The starting design is an antibody Fv that sits on a viral HNH nuclease domain-containing protein, using loops from both chains. Nothing here is measured: every structure and outcome comes from computational prediction.

Target sequence: MNIYERLHSKGVLNVATGCIEFSGYRSNGYGIIKLNGKNQKAHRVSYILEHGEIPEGMVVRHKCDNPACFNVAHLELGTQQDNIKDMHERGRSKRVISDMDIAEIQASKESSKTLADRYGVTTRRINQLR

Starting design: VH: DVQLQESGPSLVKPSQTLSLTCSVTGDSITNKPWSWIRKFPGNRLEYMGYVLNDRIRRYNPSLKSRISITRDTSKNQYYLDLNSVTTEDTATYYCANRVLNYWGQGTLVTVSA VL: DIVLTQSPATLSVTPGNSVSLSCRASQSVDWRLHWYQQKSHESPRLLIKYADMLVSGIPSRFRGRGRGTRFRLSINSVETEDFGMYFCQQSLNDGYTFGGGTKLEIK

H: marks heavy-chain residues, L: marks light-chain residues, and target residues have no prefix. Numbering is sequential along each chain.

L:Trp31 rests against Ile3, Leu35, Asn36 and Ile48, while L:Tyr50 covers Ile48 and Leu49 and hydrogen-bonds to the Ile48 backbone. L:Met53 meets Asn2 and Tyr4, L:Arg67 meets Asn36, and L:Arg32 forms a salt bridge with Glu53. H:Val99 touches His51 at the end of a helix. In the loop beyond, H:Tyr50 and H:Ile56 contact Pro55 and Met58 respectively, and H:Arg58 and L:Asp94 hydrogen-bond to the Glu56 backbone.

Each variant is compared with its parent, the best design so far.

## Variant 1

Problem: What does L:Met53Leu, in CDR-L2, do to predicted affinity?

Solution: It stays about level, and the parent is kept. Leucine lies against Asn2 and Tyr4 as methionine does, suggesting that either nonpolar side chain serves. New contacts elsewhere, including H:Leu52 with Met58 and Leu77, bring no net benefit.

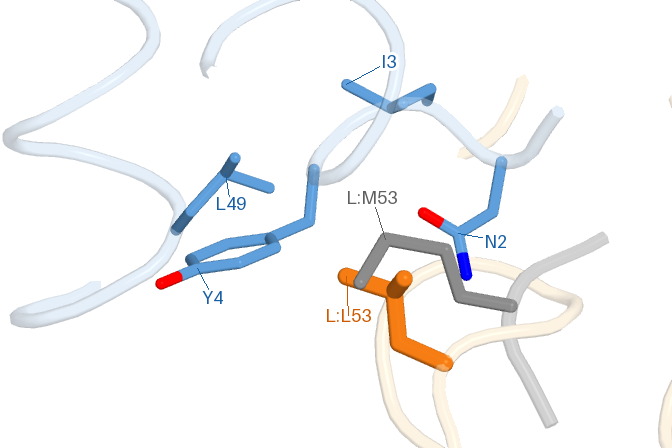
L:Met53Leu near Asn2, Ile3, Tyr4 and Leu49, with the old side chain gray, the new one orange and target residues blue. Each close-up shows one of several predicted models, with close polar atoms joined by dashes; some don't hold up in repeat predictions, and the text doesn't count them.

## Variant 2

Problem: How does L:Trp31Phe, in CDR-L1, compare with the parent?

Solution: It is far inferior by the score. Tryptophan spans Ile3, Leu35, Asn36 and Ile48, whereas the phenylalanine variant cannot be placed reliably. The smaller ring probably covers too little of this largely hydrophobic patch.

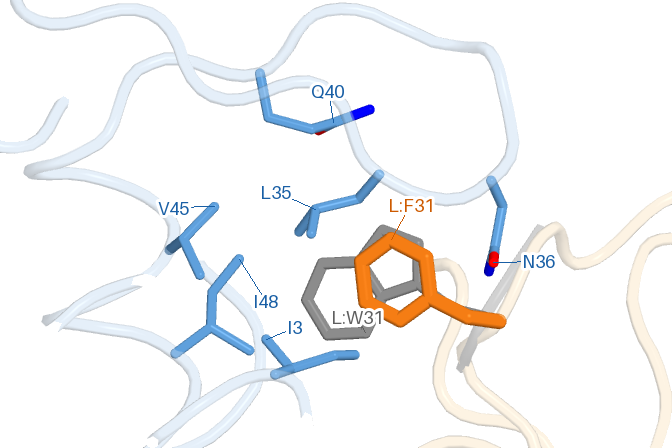
L:Trp31Phe overlaid on the parent's pose, near Ile3, Leu35, Asn36 and Ile48.

## Variant 3

Problem: What follows from H:Val99Pro, in CDR-H3?

Solution: Predicted affinity is much lower. Valine leans on His51, but with proline no dependable binding pose emerges. Proline restricts the backbone and lacks an amide hydrogen, so it may distort this short loop.

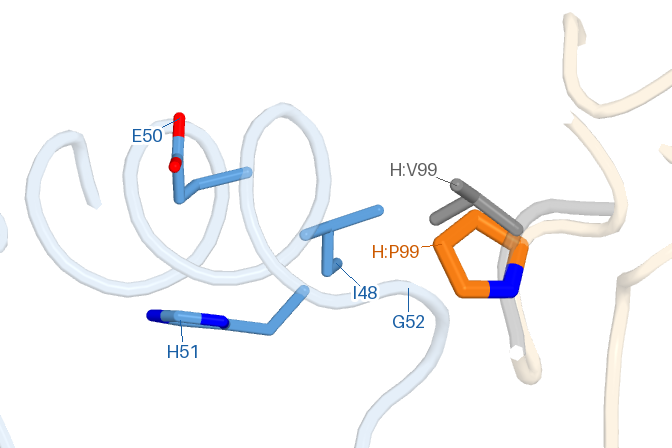
H:Val99Pro on the parent's pose, beside Ile48, Glu50, His51 and Gly52.

## Variant 4

Problem: How does reversing a charge in CDR-L2 with L:Asp52Arg fare?

Solution: It is predicted to impair binding severely. Aspartate only grazes Asn2 and Ile3, yet arginine leaves the complex without a convincing arrangement. Added bulk or positive charge could be responsible; the sparse contacts do not explain the loss.

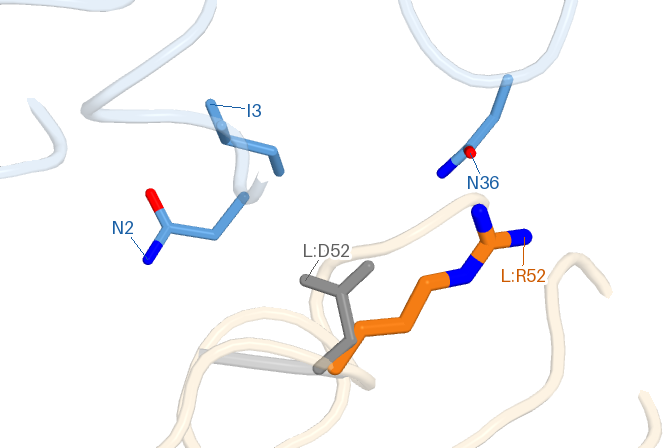
L:Asp52Arg superimposed on the parent's pose, near Asn2, Ile3 and Asn36.

## Variant 5

Problem: What happens with L:Asp52Asn at the same position?

Solution: This variant is also far inferior by the score. The light touch on Asn2 and Ile3 gives way to an uncertain pose. Asparagine is about the size of aspartate, so the missing negative charge is a likelier common cause than bulk.

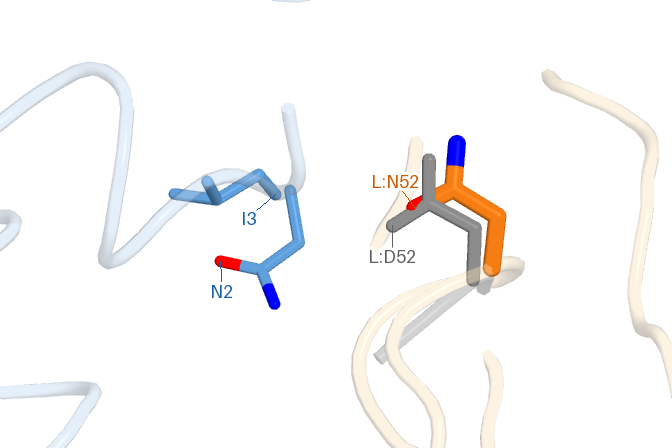
L:Asp52Asn on the parent's pose, next to Asn2 and Ile3.

## Variant 6

Problem: Does L:Asn93Gln, in CDR-L3, alter predicted binding?

Solution: Hardly, so the parent stays. Asparagine brushes Glu53 and Glu56, and glutamine makes no lasting contact, suggesting a peripheral position. Elsewhere, H:Arg58 loses its hydrogen bond to Glu56, L:Lys49 gains one to the Leu49 backbone, and H:Leu52 reaches Met58 and Leu77.

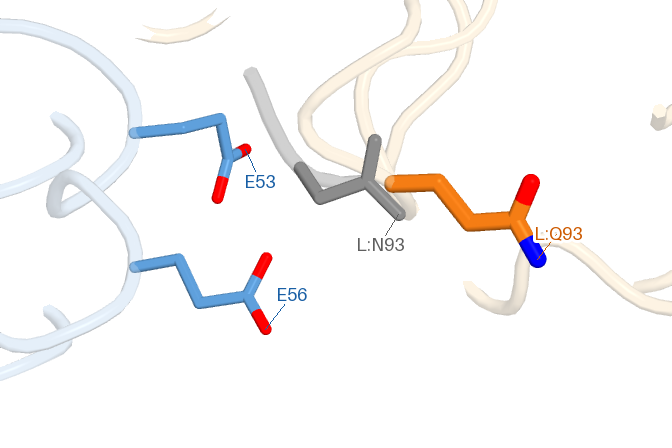
L:Asn93Gln with Glu53 and Glu56.

## Variant 7

Problem: What is the effect of H:Ile56Leu, in CDR-H2?

Solution: The two are comparable by the score, and isoleucine is retained. Leucine keeps the Met58 contact and adds Pro55. These nonpolar loop residues appear to accept either branching pattern, and the extra contact yields no clear advantage.

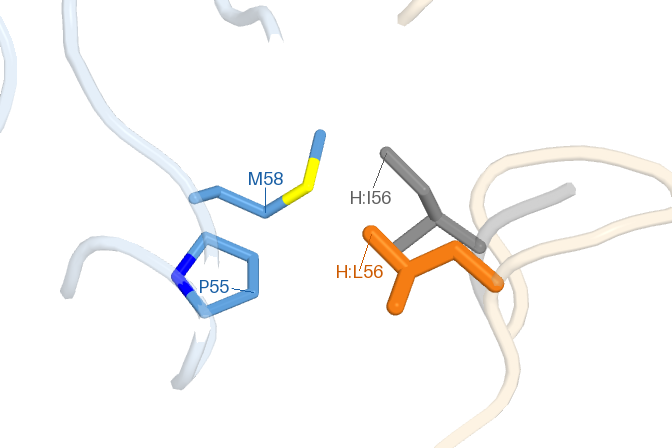
H:Ile56Leu beside Pro55 and Met58.

## Variant 8

Problem: How does the design respond to H:Arg58Ile, in CDR-H2?

Solution: Predicted affinity is sharply lower. Arginine donates a hydrogen bond to the Glu56 backbone, which an isoleucine side chain cannot do, and the variant has no trustworthy pose. This acidic loop probably favors a long, positively charged partner.

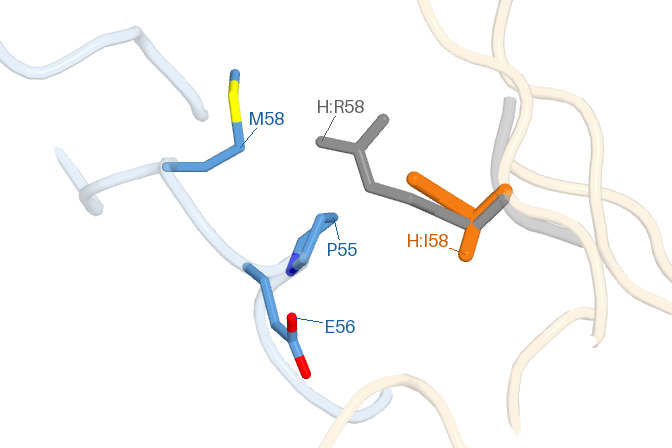
H:Arg58Ile overlaid on the parent's pose, near Pro55, Glu56 and Met58.

## Variant 9

Problem: What comes of placing an acid in CDR-H3 with H:Val99Asp?

Solution: The substitution is predicted to impair binding greatly. In place of valine's packing against His51, there is no well-defined complex. A carboxylate may be poorly suited to the carbonyl-rich end of a helix. With the proline result, this suggests a need for a nonpolar residue with an ordinary backbone.

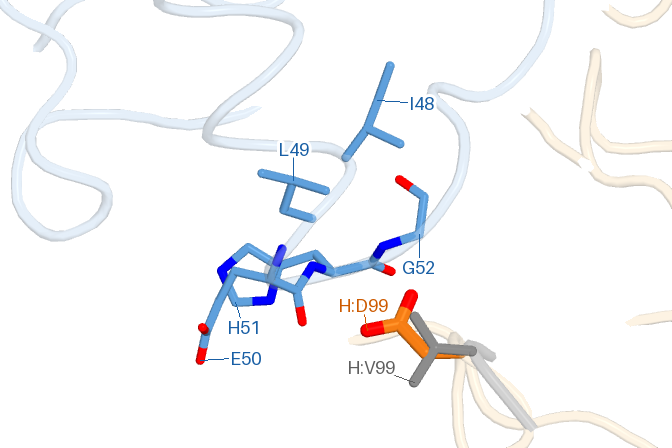
H:Val99Asp on the parent's pose, near Ile48, Leu49, His51 and Gly52.

## Variant 10

Problem: Where does L:Arg32Leu, in CDR-L1, stand against the parent?

Solution: It is markedly inferior by the score. Arginine both lies against Glu53 and pairs with its charge; with leucine, the binder's placement becomes uncertain. Losing the salt bridge is the likely cause.

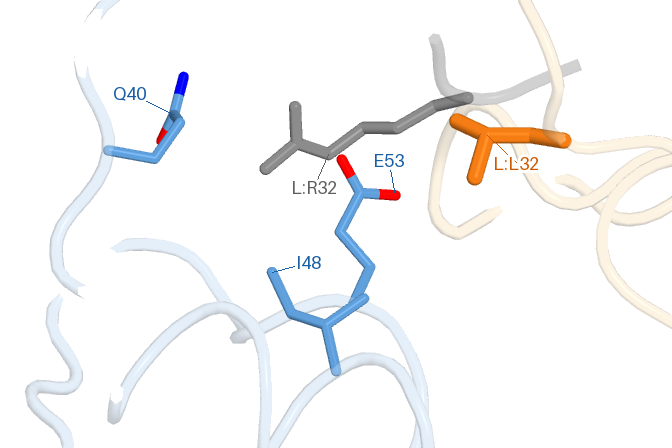
L:Arg32Leu with Gln40, Ile48 and Glu53.

## Variant 11

Problem: What does H:Arg58Lys do in CDR-H2?

Solution: Predicted affinity is higher, and this variant becomes the parent. Arginine's hydrogen bond to the Glu56 backbone is replaced by a salt bridge to its side chain. Given the isoleucine result, positive charge seems important, with lysine perhaps better placed to use it. H:Leu52 also gains Met58, H:Arg98 gains Gly52, and H:Val99 shifts from His51 to Gly52.

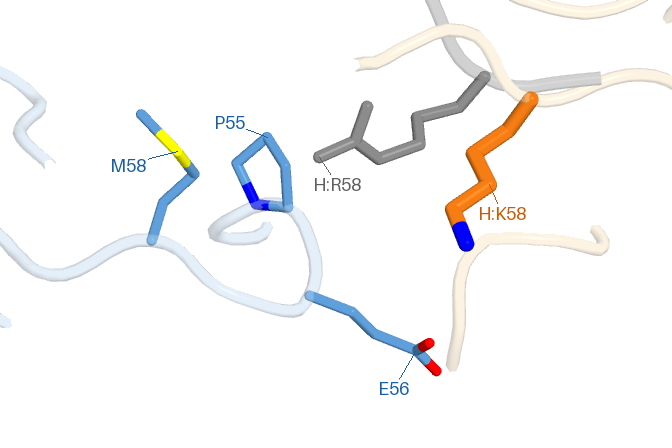
H:Arg58Lys beside Pro55, Glu56 and Met58.

## Variant 12

Problem: How does L:Leu54Arg, in CDR-L2, fare?

Solution: Predicted binding is essentially unchanged, and leucine stays. Neither side chain holds a contact with the target, which probably explains the tolerance. Elsewhere, H:Val99 regains His51 while L:Met53 loses Asn2.

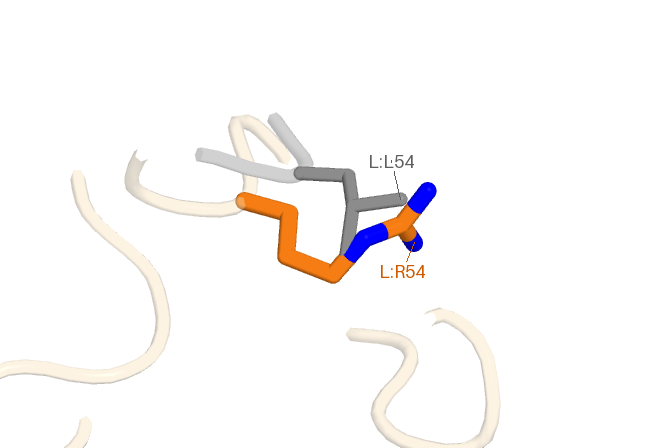
L:Leu54Arg, with no target residue close enough to be drawn.

## Variant 13

Problem: What results from enlarging a CDR-L2 side chain with L:Ala51Leu?

Solution: The variant is superior by the score and is carried forward. Alanine makes no persistent contact and leucine only skims Asn36, so the benefit may be indirect, through positioning of CDR-L1. The L:Asp30 backbone now hydrogen-bonds to Asn36, and L:Trp31 reaches Gln40. H:Val99 returns to His51, both it and H:Arg98 leave Gly52, and L:Arg32 loses its packing against Glu53.

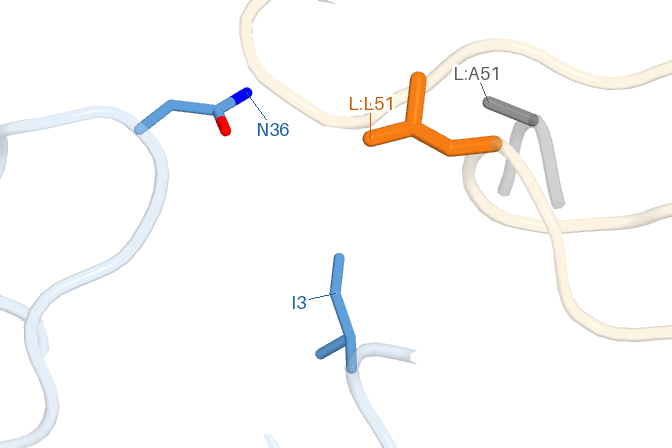
L:Ala51Leu near Ile3 and Asn36.

## Variant 14

Problem: How does H:Pro33Arg, in CDR-H1, affect the design?

Solution: It is predicted to improve binding and joins the parent. Proline has no stable target contact, whereas arginine hydrogen-bonds to the backbones of His51, Gly52 and Glu53. It also lies against Pro55, which H:Leu52 gives up. Its long reach and hydrogen-bond donors plausibly suit the carbonyls exposed where the helix becomes a loop.

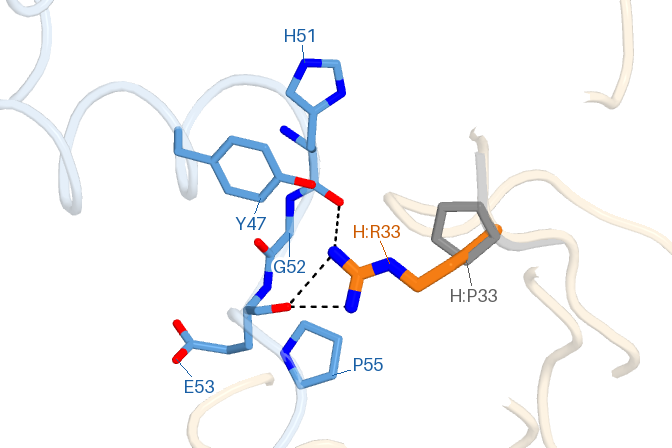
H:Pro33Arg with the old binder laid onto the new pose, near His51, Gly52, Glu53 and Pro55.

## Variant 15

Problem: What does an aromatic ring in CDR-L2, from L:Asp52Tyr, do?

Solution: Predicted affinity is lower, so aspartate remains. In this parent aspartate sits against Asn2, while tyrosine makes only glancing contact with Asn2 and Asn36. Like arginine and asparagine, tyrosine removes the negative charge, which may be the shared problem.

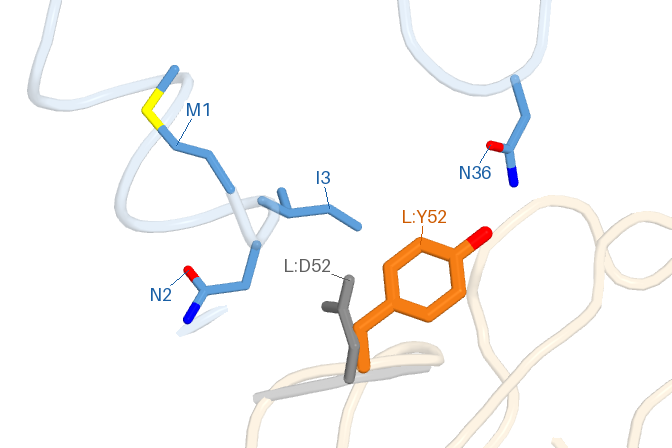
L:Asp52Tyr near Met1, Asn2, Ile3 and Asn36.

## What the predictions favor

The best design is variant 14, combining H:Arg58Lys+L:Ala51Leu+H:Pro33Arg. It is far superior to the start by the score, though its interface is predicted with only moderate confidence.

Final design: VH: DVQLQESGPSLVKPSQTLSLTCSVTGDSITNKRWSWIRKFPGNRLEYMGYVLNDRIRKYNPSLKSRISITRDTSKNQYYLDLNSVTTEDTATYYCANRVLNYWGQGTLVTVSA VL: DIVLTQSPATLSVTPGNSVSLSCRASQSVDWRLHWYQQKSHESPRLLIKYLDMLVSGIPSRFRGRGRGTRFRLSINSVETEDFGMYFCQQSLNDGYTFGGGTKLEIK

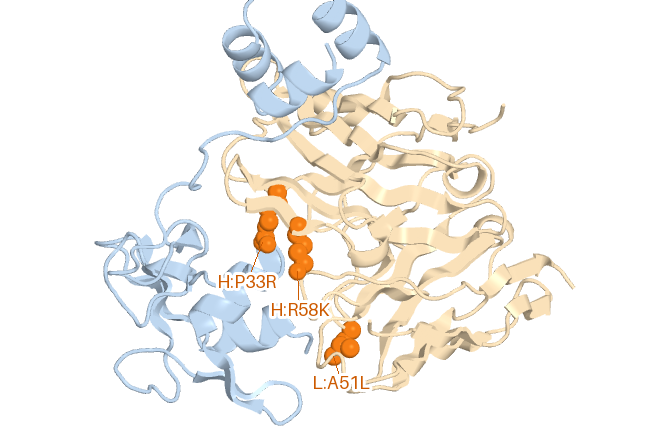
The final complex, with the target pale blue, the binder pale orange and side chains that differ from the start as orange spheres.

The predictions favor a large aromatic over the target's hydrophobic patch. L:Trp31 covers Ile3, Leu35, Val45 and Ile48 and hydrogen-bonds to Gln40. L:Asp30 beside it bonds to Asn36 and Gln40, perhaps helped by L:Leu51. L:Tyr50 holds Ile48 and Leu49 throughout, although no variant tests it.

Along the acidic loop, they favor long, basic side chains: L:Arg32 for Glu53, H:Arg33 for the backbone from His51 to Glu53, and lysine at H:58, although its Glu56 salt bridge is not evident in the final model. Valine suits H:99 against His51, and aspartate suits L:52 beside Asn2. Leucine is an equal alternative at L:53 and H:56, while L:54 and L:93 tolerate the substitutions tried.

The changes to avoid, by these predictions, are shrinking L:Trp31, making L:32 or H:58 hydrophobic, putting proline or aspartate at H:99, and removing the acid at L:52.